Engineer: One residue catches my eye on this target, a DUF3297 family protein from the bacterium Limnohabitans: a large, greasy phenylalanine on a helix, with acidic residues close by in the sequence. The binder is a nanobody, and I number both chains sequentially as shown.
Target: MTDTTRPELPDHLSIDPRSPHFVAAIFEHDIGIRFNGKERADVEEYCISEGWIKVPAGKTVDRKGNPLMLKLKGKVEAFYK
Starting binder: QVQLVESGGGLVQPGGSLRLSCAASGFALRYYRNYWVRQAPGKGPEWLSHMSANGKDIKYTDSVKGRFTISRDNAKNTLYLQMNSLKPDDTAVYYCVARYPMRSDLLYWGQGTQVTVSS

In silico complex, binder last:
């Protein structure tokens, strides 16, 4: 069921506005992510069907000053808070 | 690159009003949960009010409820705090804070604006 107030959470979502997986309507709501049954507060991108999340690798950055990202494989659930 | 800048603080007499502004750059406030927080000298931070990203869920702490009003202008990318019926106890540095969507461990803080309520 899709709640007419809140759109259905997509299979693939990124917080980066330049990503093709950024969906502005979703981010008008608070979003939670569980990874392998445990809630994570550091998720910047997920894909449920492919079973991964992207999280920052601590304070390490690339040449442009962006955080280096880790891709972690596992069971992903997304939900509205 | 991400920045929050508060303004509108100053010296005001008890019973007076001030409107604080928080201009955001590098990101759009409407995708974040927004907060106003104050810190008085010698005290811990007090989380006064917040607004959900979509603007529909607004909360206030009891000490300011009825006197303070949080609002946001998405076109100007600016968060506001209207403060009425000010008391000496409201004297503090006031900060705006944005919580990142999905990445809820990350908070951006402004530099703060001083509000002084005194005769």
The phenylalanine is the target's Phe27. What do we know at the outset?

Analyst: That Glu28 and Asp30 follow it closely, and that strands carrying Ile31, Ile33 and Glu44 belong to the same site. Every structure and every binding outcome here comes from a computer model's scoring of the interface, not from an experiment. For the starting binder, the model gives no placement reliable enough to read contacts from. That binder is the first parent.

Engineer: Take two edits in the CDR3 loop, Arg103Asn and Leu107Pro. The old contacts are unknown. If both were made, would predicted binding suffer?

Analyst: Yes, it is predicted to suffer, so the parent stays. The new contacts can't be read either. Asparagine gives up arginine's positive charge and proline stiffens the backbone, but the pair can't tell us which matters.

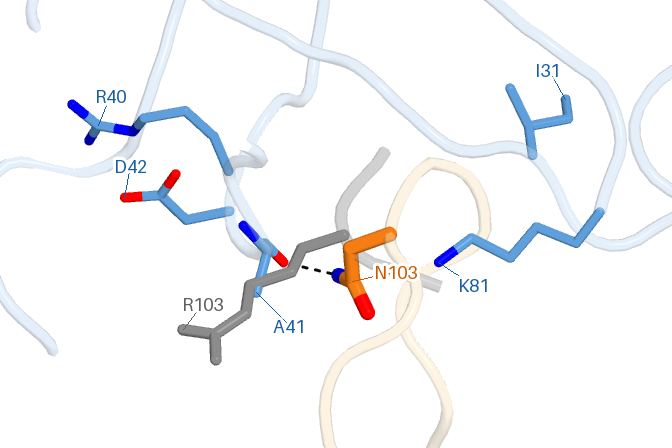
Close-up of Arg103Asn, old side chain gray, new one orange and target residues blue, including Ala41, Asp42 and Lys81, with the old binder laid onto the new pose. Only one of the repeated predictions is pictured each time, with dashes for its possible hydrogen bonds; the text counts only contacts that most of the models share.

Engineer: Next, Tyr31Trp in CDR1, again with no dependable view of what the tyrosine touches. Verdict?

Analyst: Neutral, by prediction: about level with the parent, which is kept. The tryptophan's contacts are equally uncertain. One large aromatic replaces another, which may be why little changes.

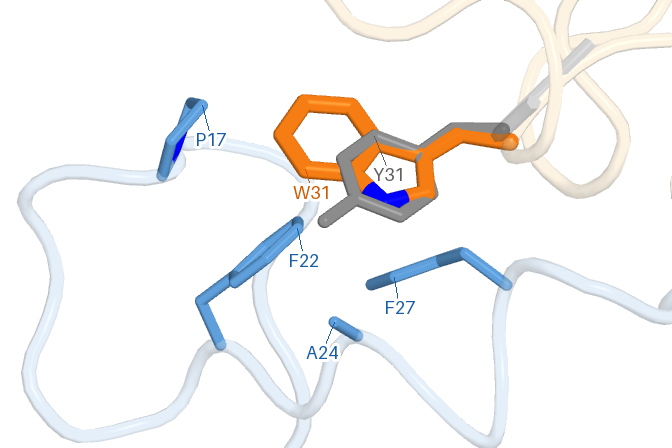
Close-up of Tyr31Trp with the target's Pro17, Phe22, Ala24 and Phe27.

Engineer: Back to CDR3 with Arg103Lys alone. The arginine's partners are still unresolved. I'm curious whether this design is held more firmly than the parent.

Analyst: No, less firmly, according to the model, and the parent remains. No trustworthy contacts emerge for the lysine. Since it keeps the positive charge, charge alone is probably not all that arginine offers.

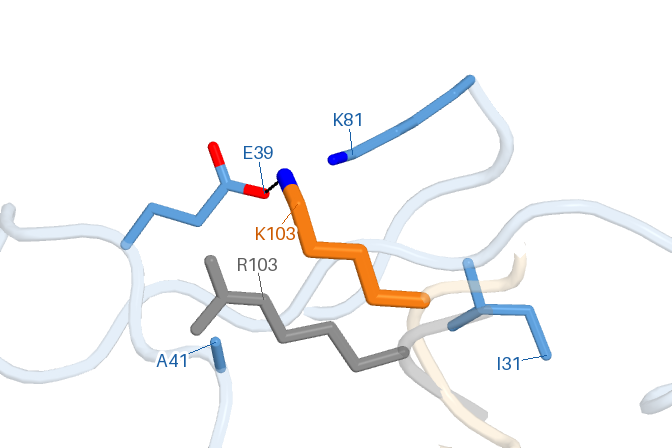
Close-up of Arg103Lys with the target's Ile31, Glu39, Ala41 and Lys81, the old binder laid onto the new pose.

Engineer: Its neighbor now: Met102Phe, where the methionine's contacts are also unknown. Weaker or stronger?

Analyst: Weaker, the model predicts. The parent is unchanged. Phenylalanine is also hydrophobic, so greasiness alone doesn't seem to be enough, but without a dependable pose the contacts can't say why.

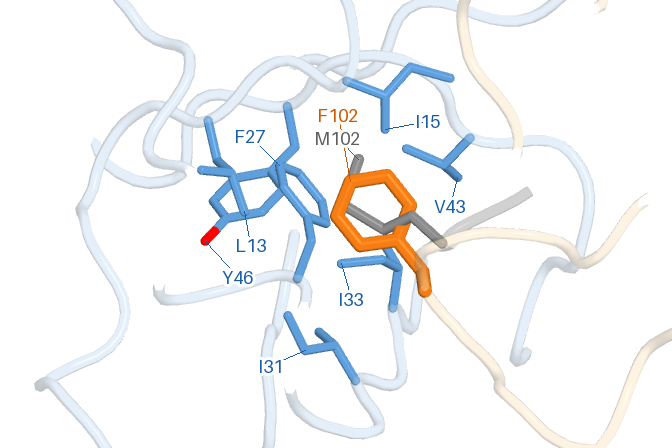
Close-up of Met102Phe with target residues including Ile15, Phe27, Ile33 and Tyr46.

Engineer: Further along CDR3, Asp105Ser swaps an acidic side chain for a small polar one. The aspartate's contacts are unresolved. What does this do to the strength of the complex?

Analyst: It weakens it, by prediction, so the parent holds. The serine's contacts are no clearer. Losing the negative charge may matter, though nothing in the pose confirms it.

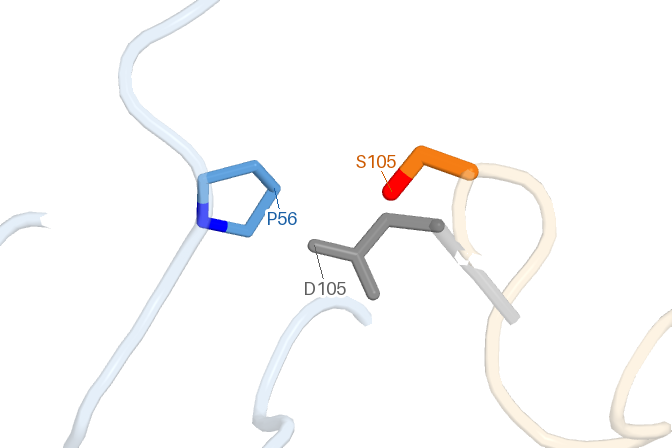
Close-up of Asp105Ser with the target's Pro56, the old binder laid onto the new pose.

Engineer: Now Tyr31Trp returns, joined by Pro101Ser in CDR3. Neither old residue has a readable contact. Categorise the pair: affinity-enhancing, affinity-reducing or affinity-neutral?

Analyst: Affinity-enhancing, as predicted, and this design becomes the parent. Contacts can now be read. Trp31 lies against the target's Pro17, Phe22 and Ala24, while the Ser101 side chain hydrogen-bonds to the backbone of His29 and Ile31. Tryptophan alone was neutral, so serine, or the two together, probably matters; proline's side chain can't make such bonds. Serine alone is untested.

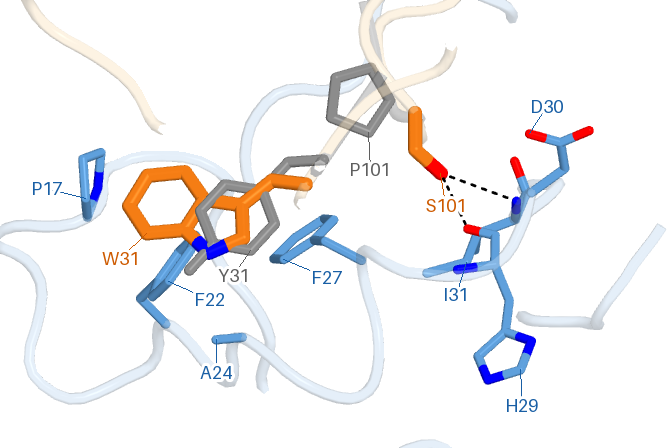
Close-up of Tyr31Trp and Pro101Ser with target residues including Pro17, Phe22, His29 and Ile31.

Engineer: From that parent, Ser101Phe and Met102Tyr. Ser101 has those two backbone hydrogen bonds, and Met102 nestles among Leu13, Ser14, Ile15, Phe27, Ile33, Val43, Glu44 and Tyr46 of the target. Would predicted binding suffer?

Analyst: Yes, badly. The parent stays, and the model no longer settles on a reliable placement. Phenylalanine can't replace serine's hydrogen bonds, but tyrosine arrives at the same time, so the blame can't be divided.

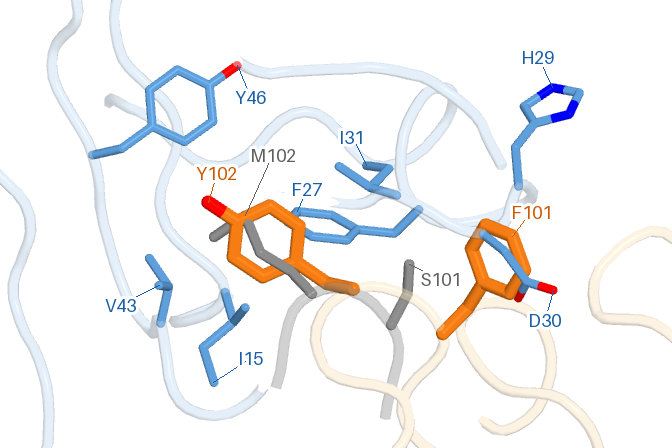
Close-up of Met102Tyr and Ser101Phe with target residues including Ile15, Phe27, His29 and Tyr46, the variant laid onto the earlier design's pose.

Engineer: Then separate them: Met102Tyr alone, taking methionine out of that same largely hydrophobic pocket. Verdict?

Analyst: Detrimental, and by a large predicted margin; the parent is retained. The tyrosine has no dependable contacts. Its bulkier ring and polar hydroxyl probably suit the pocket poorly. This one edit is enough for a large loss, whatever Ser101Phe adds.

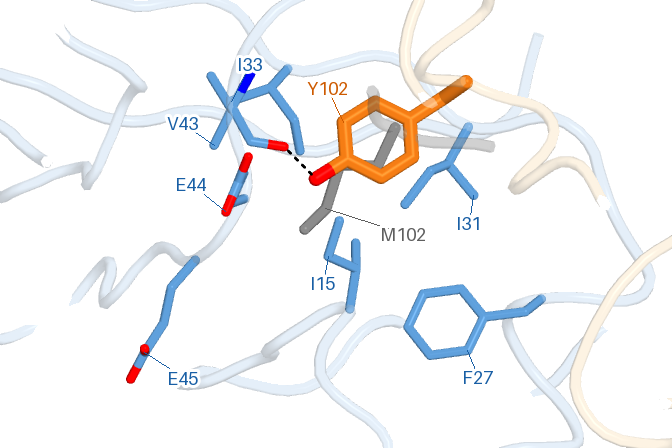
Close-up of Met102Tyr with target residues including Ile15, Phe27, Ile33 and Glu44.

Engineer: Two loops at once: Ala53Phe in CDR2 and Asp105Val in CDR3. Ala53 rests against the target's Glu28. Asp105 shares a backbone-to-backbone hydrogen bond with Ala41 and also touches Asp42. Is this design bound more firmly than the parent?

Analyst: No, far less firmly, in the model's estimate, so the parent carries on. Neither new residue can be placed with confidence. One edit adds bulk and the other removes a charge; either could hurt, and the pair doesn't separate them.

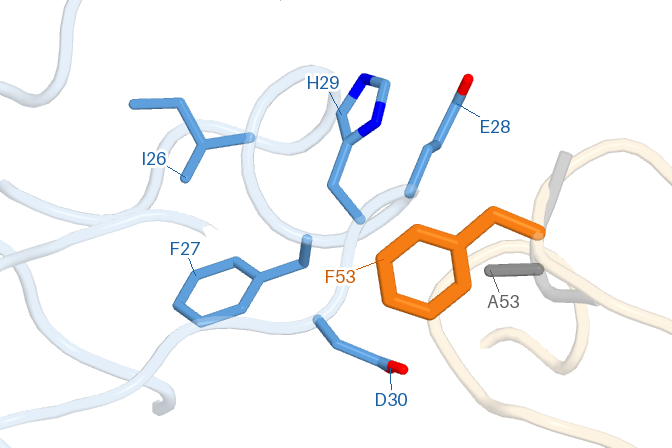
Close-up of Ala53Phe with target residues including Phe27, Glu28 and Asp30, the variant laid onto the earlier design's pose.

Engineer: Met102Phe comes back, now with Arg103His. Met102 fills its hydrophobic pocket; Arg103 forms a salt bridge with the target's Glu44 and touches Asp42 and Pro56. Weaker or stronger?

Analyst: Much weaker, by prediction. The parent is kept, and the new contacts are unreadable. Histidine is a less dependable positive charge than arginine, which could cost the salt bridge, but phenylalanine may account for some of the loss.

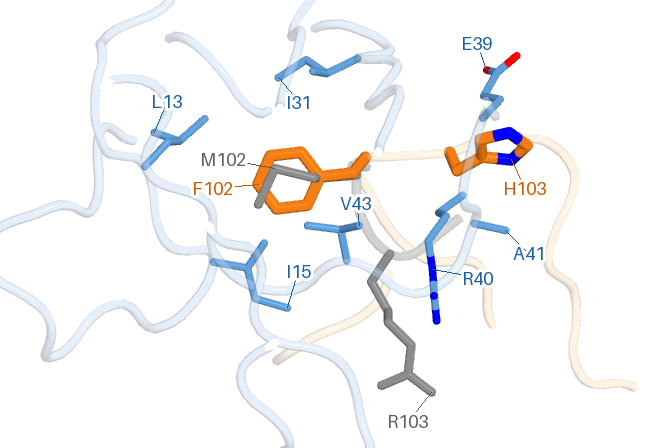
Close-up of Met102Phe and Arg103His with target residues including Ile15, Ile31, Ala41 and Val43.

Engineer: Met102Phe again, this time with Ala53Ser. The methionine sits in the same pocket and Ala53 still rests on Glu28. What happens to the strength of the complex?

Analyst: The model expects it to weaken greatly, and the parent stands. No reliable contacts remain for either residue. Phenylalanine's rigid ring may fit less well than flexible methionine, but serine's share is unknown.

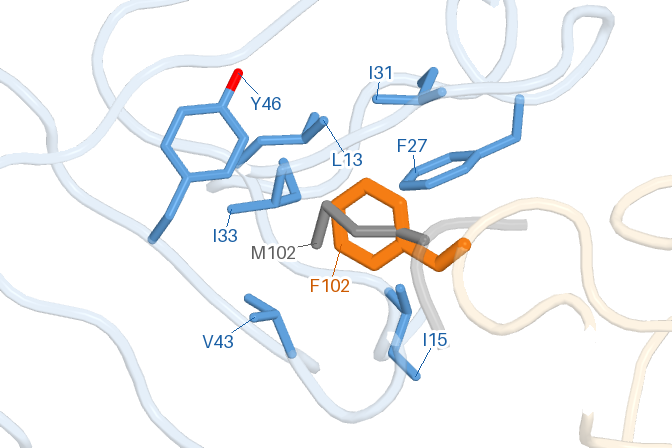
Close-up of Met102Phe with target residues including Ile15, Phe27, Ile33 and Tyr46.

Engineer: Trp31Leu and Ser101Met together. Trp31 covers Pro17, Phe22 and Ala24; the Ser101 side chain bonds to the backbone of His29 and Ile31. How would you categorise them?

Analyst: Strongly affinity-reducing, by prediction, so no change of parent. Their contacts can't be resolved. Leucine offers less surface than tryptophan, and methionine can't replace serine's hydroxyl. Either loss could contribute.

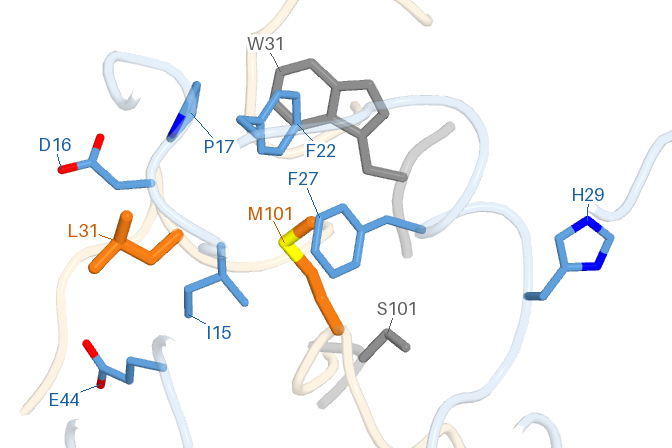
Close-up of Ser101Met and Trp31Leu with target residues including Pro17, Phe22, Phe27 and His29.

Engineer: Ser101Asp with Ser104Asn. Ser101 has the same two bonds, and Ser104 pairs backbone to backbone with the target's Ala41. If both were made, would binding hold?

Analyst: No, it is predicted to suffer heavily. The parent remains, with no dependable new contacts. Aspartate brings a negative charge to a region containing Glu28 and Asp30, a plausible source of repulsion, though asparagine's effect isn't isolated.

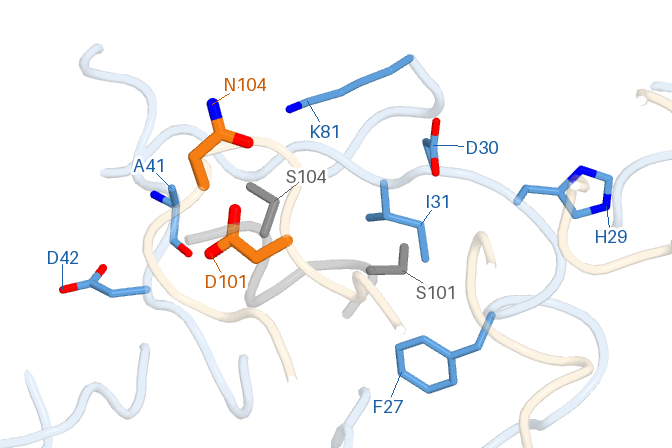
Close-up of Ser101Asp and Ser104Asn with target residues including His29, Asp30, Ala41 and Asp42, the variant laid onto the earlier design's pose.

Engineer: At the start of that stretch, Tyr100His. The tyrosine lies against the target's Ile15. Verdict?

Analyst: Beneficial, by a large predicted margin, and it becomes the parent. His100 touches both Ile15 and Phe27. Nearby, the Ser101 side chain now bonds to the backbone of Phe27 instead of His29, its backbone pairs with Ile31, and Met102 gains Ile31 while losing Ser14. A smaller aromatic ring probably suits this spot better.

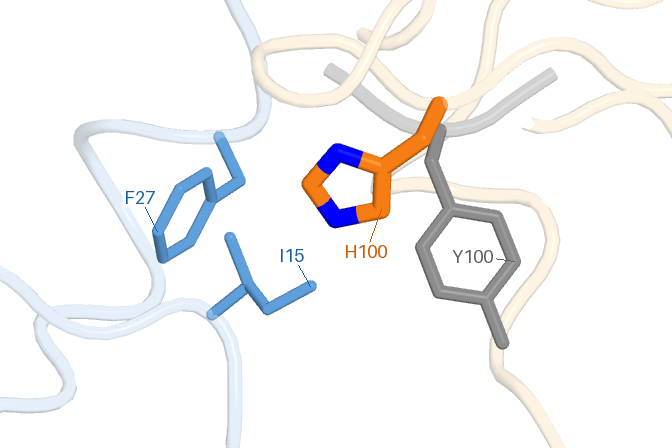
Close-up of Tyr100His with the target's Ile15 and Phe27.

Engineer: With that parent, Ala53Val and Ser101Thr. Ala53 rests on Glu28. Ser101 touches Phe27, bonds to its backbone through the side chain, and pairs with Ile31 through its own backbone. Is this design bound more firmly?

Analyst: No, less firmly, the model says, and the parent holds. Val53 still touches Glu28, and Thr101 keeps the backbone pairing with Ile31 but loses its contacts with Phe27. That lost hydrogen bond may explain the drop, though valine could share in it.

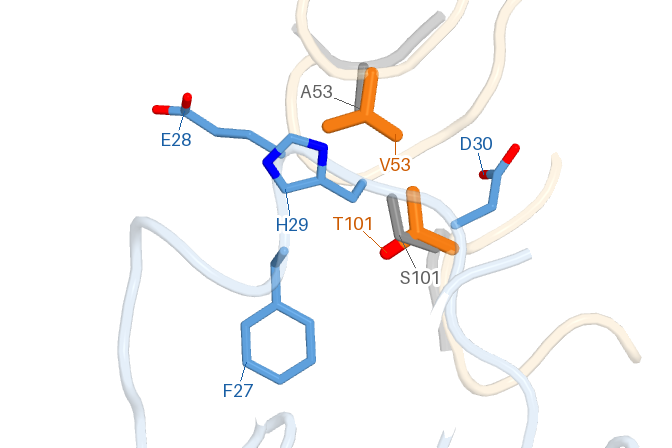
Close-up of Ser101Thr and Ala53Val with the target's Phe27, Glu28, His29 and Asp30.

Engineer: Ser101Ile by itself, then, starting from those same serine contacts. Weaker or stronger?

Analyst: Weaker, by prediction; the parent is unchanged. Ile101 touches more of the target, namely Phe27, Glu28, His29 and Asp30, and keeps the backbone bond to Ile31. But it has no hydroxyl to bond with Phe27's backbone, and the extra greasy contact apparently doesn't compensate.

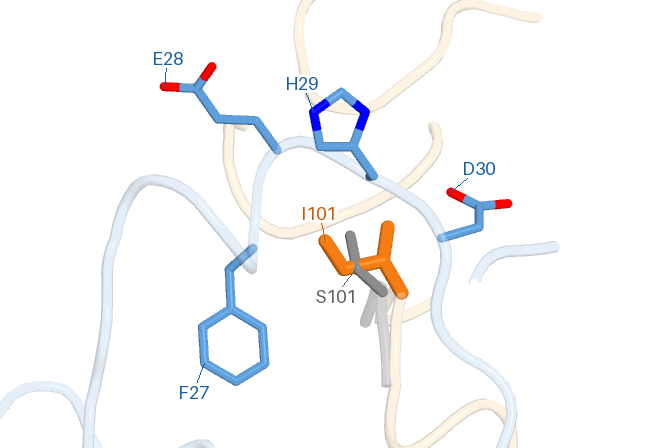
Close-up of Ser101Ile with the target's Phe27, Glu28, His29 and Asp30.

Engineer: In CDR2, Ala53Gly removes the small side chain resting on Glu28. What does it do to the strength of the complex?

Analyst: It strengthens it, the model predicts, and this design is the new parent. Gly53 trades the side-chain contact for a backbone-to-backbone hydrogen bond with Glu28. With no side chain in the way, the backbones can perhaps meet more easily.

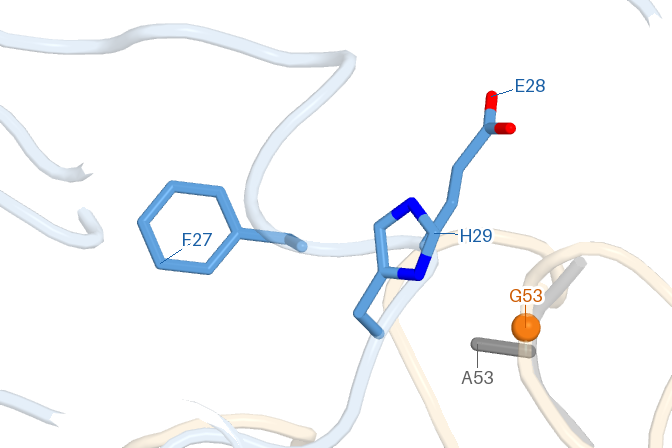
Close-up of Ala53Gly with the target's Phe27, Glu28 and His29.

Engineer: Same position, Gly53Arg, which sets a positive charge near Glu28 in place of that backbone bond. Affinity-enhancing, reducing or neutral?

Analyst: Affinity-reducing, and by a lot, in the prediction. The parent stays. Arg53 touches Glu28, but no salt bridge appears, and the backbone bonds to Glu28 from both position 53 and neighboring Asn54 are gone. The long side chain probably gets in the way.

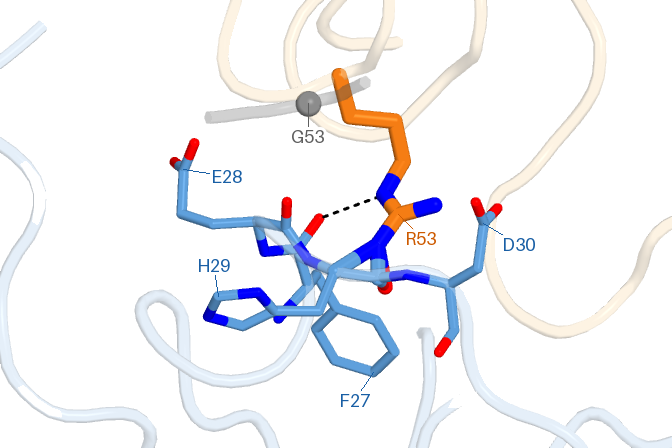
Close-up of Gly53Arg with the target's Phe27, Glu28, His29 and Asp30.

Engineer: And His100Ala, removing the ring that touches Ile15 and Phe27. Would predicted binding suffer?

Analyst: Yes, severely, so the parent is kept. Ala100 has no lasting contact with the target. Trp31 and Ser101 also lose their hold on Phe27, although the Ser101 side chain gains a bond to Ile31's backbone. Alanine is probably too small to do the ring's work.

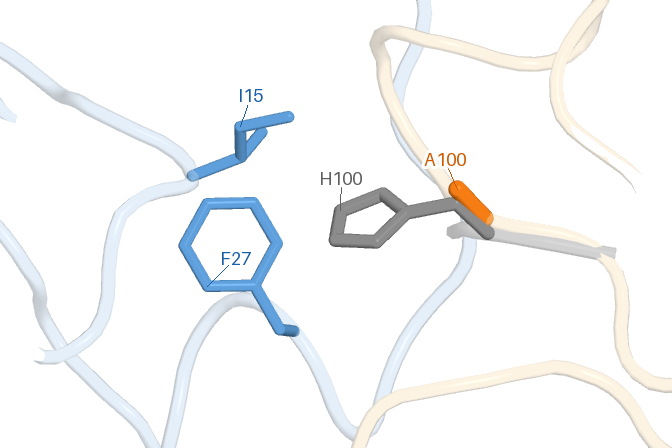
Close-up of His100Ala with the target's Ile15 and Phe27.

Engineer: Which design ends up on top?

Analyst: The current parent, which carries Tyr31Trp, Pro101Ser, Tyr100His and Ala53Gly, and is predicted to bind far better than the starting binder.
Final binder: QVQLVESGGGLVQPGGSLRLSCAASGFALRWYRNYWVRQAPGKGPEWLSHMSGNGKDIKYTDSVKGRFTISRDNAKNTLYLQMNSLKPDDTAVYYCVARHSMRSDLLYWGQGTQVTVSS

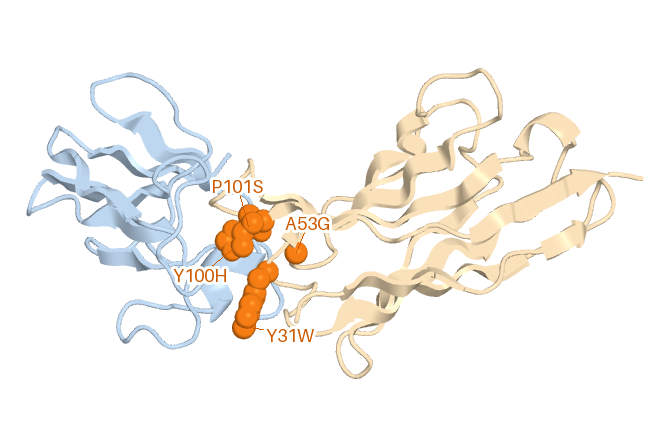
The whole final complex, target pale blue and binder pale orange, with the side chains that differ from the start as orange spheres.

Engineer: So what does this target want from a binder?

Analyst: The predictions favor a snug CDR3. Position 100 wants a modest aromatic ring: histidine outranks both tyrosine and alanine against Ile15 and Phe27. Position 101 wants serine, small and able to hydrogen-bond; isoleucine is worse alone, and the other replacements fare worse only in pairs. Position 102 wants methionine in the hydrophobic pocket, not phenylalanine or tyrosine. Position 103 favors arginine, facing Glu44, and even lysine falls short. Aspartate looks best at 105, though its single swap was judged without a reliable pose.

Engineer: And outside CDR3?

Analyst: Keep position 53 bare. Glycine beats alanine, and arginine is much worse, so avoid bulk where the backbone meets Glu28. Tryptophan at 31 covers Pro17, Phe22, Ala24 and Phe27, but its own benefit is unproven, because alone it was neutral. Arg33 forms a salt bridge with Asp30 in the final model and seems worth keeping, though no edit tests it. All of this is what the model favors; whether any of these designs really binds is unknown.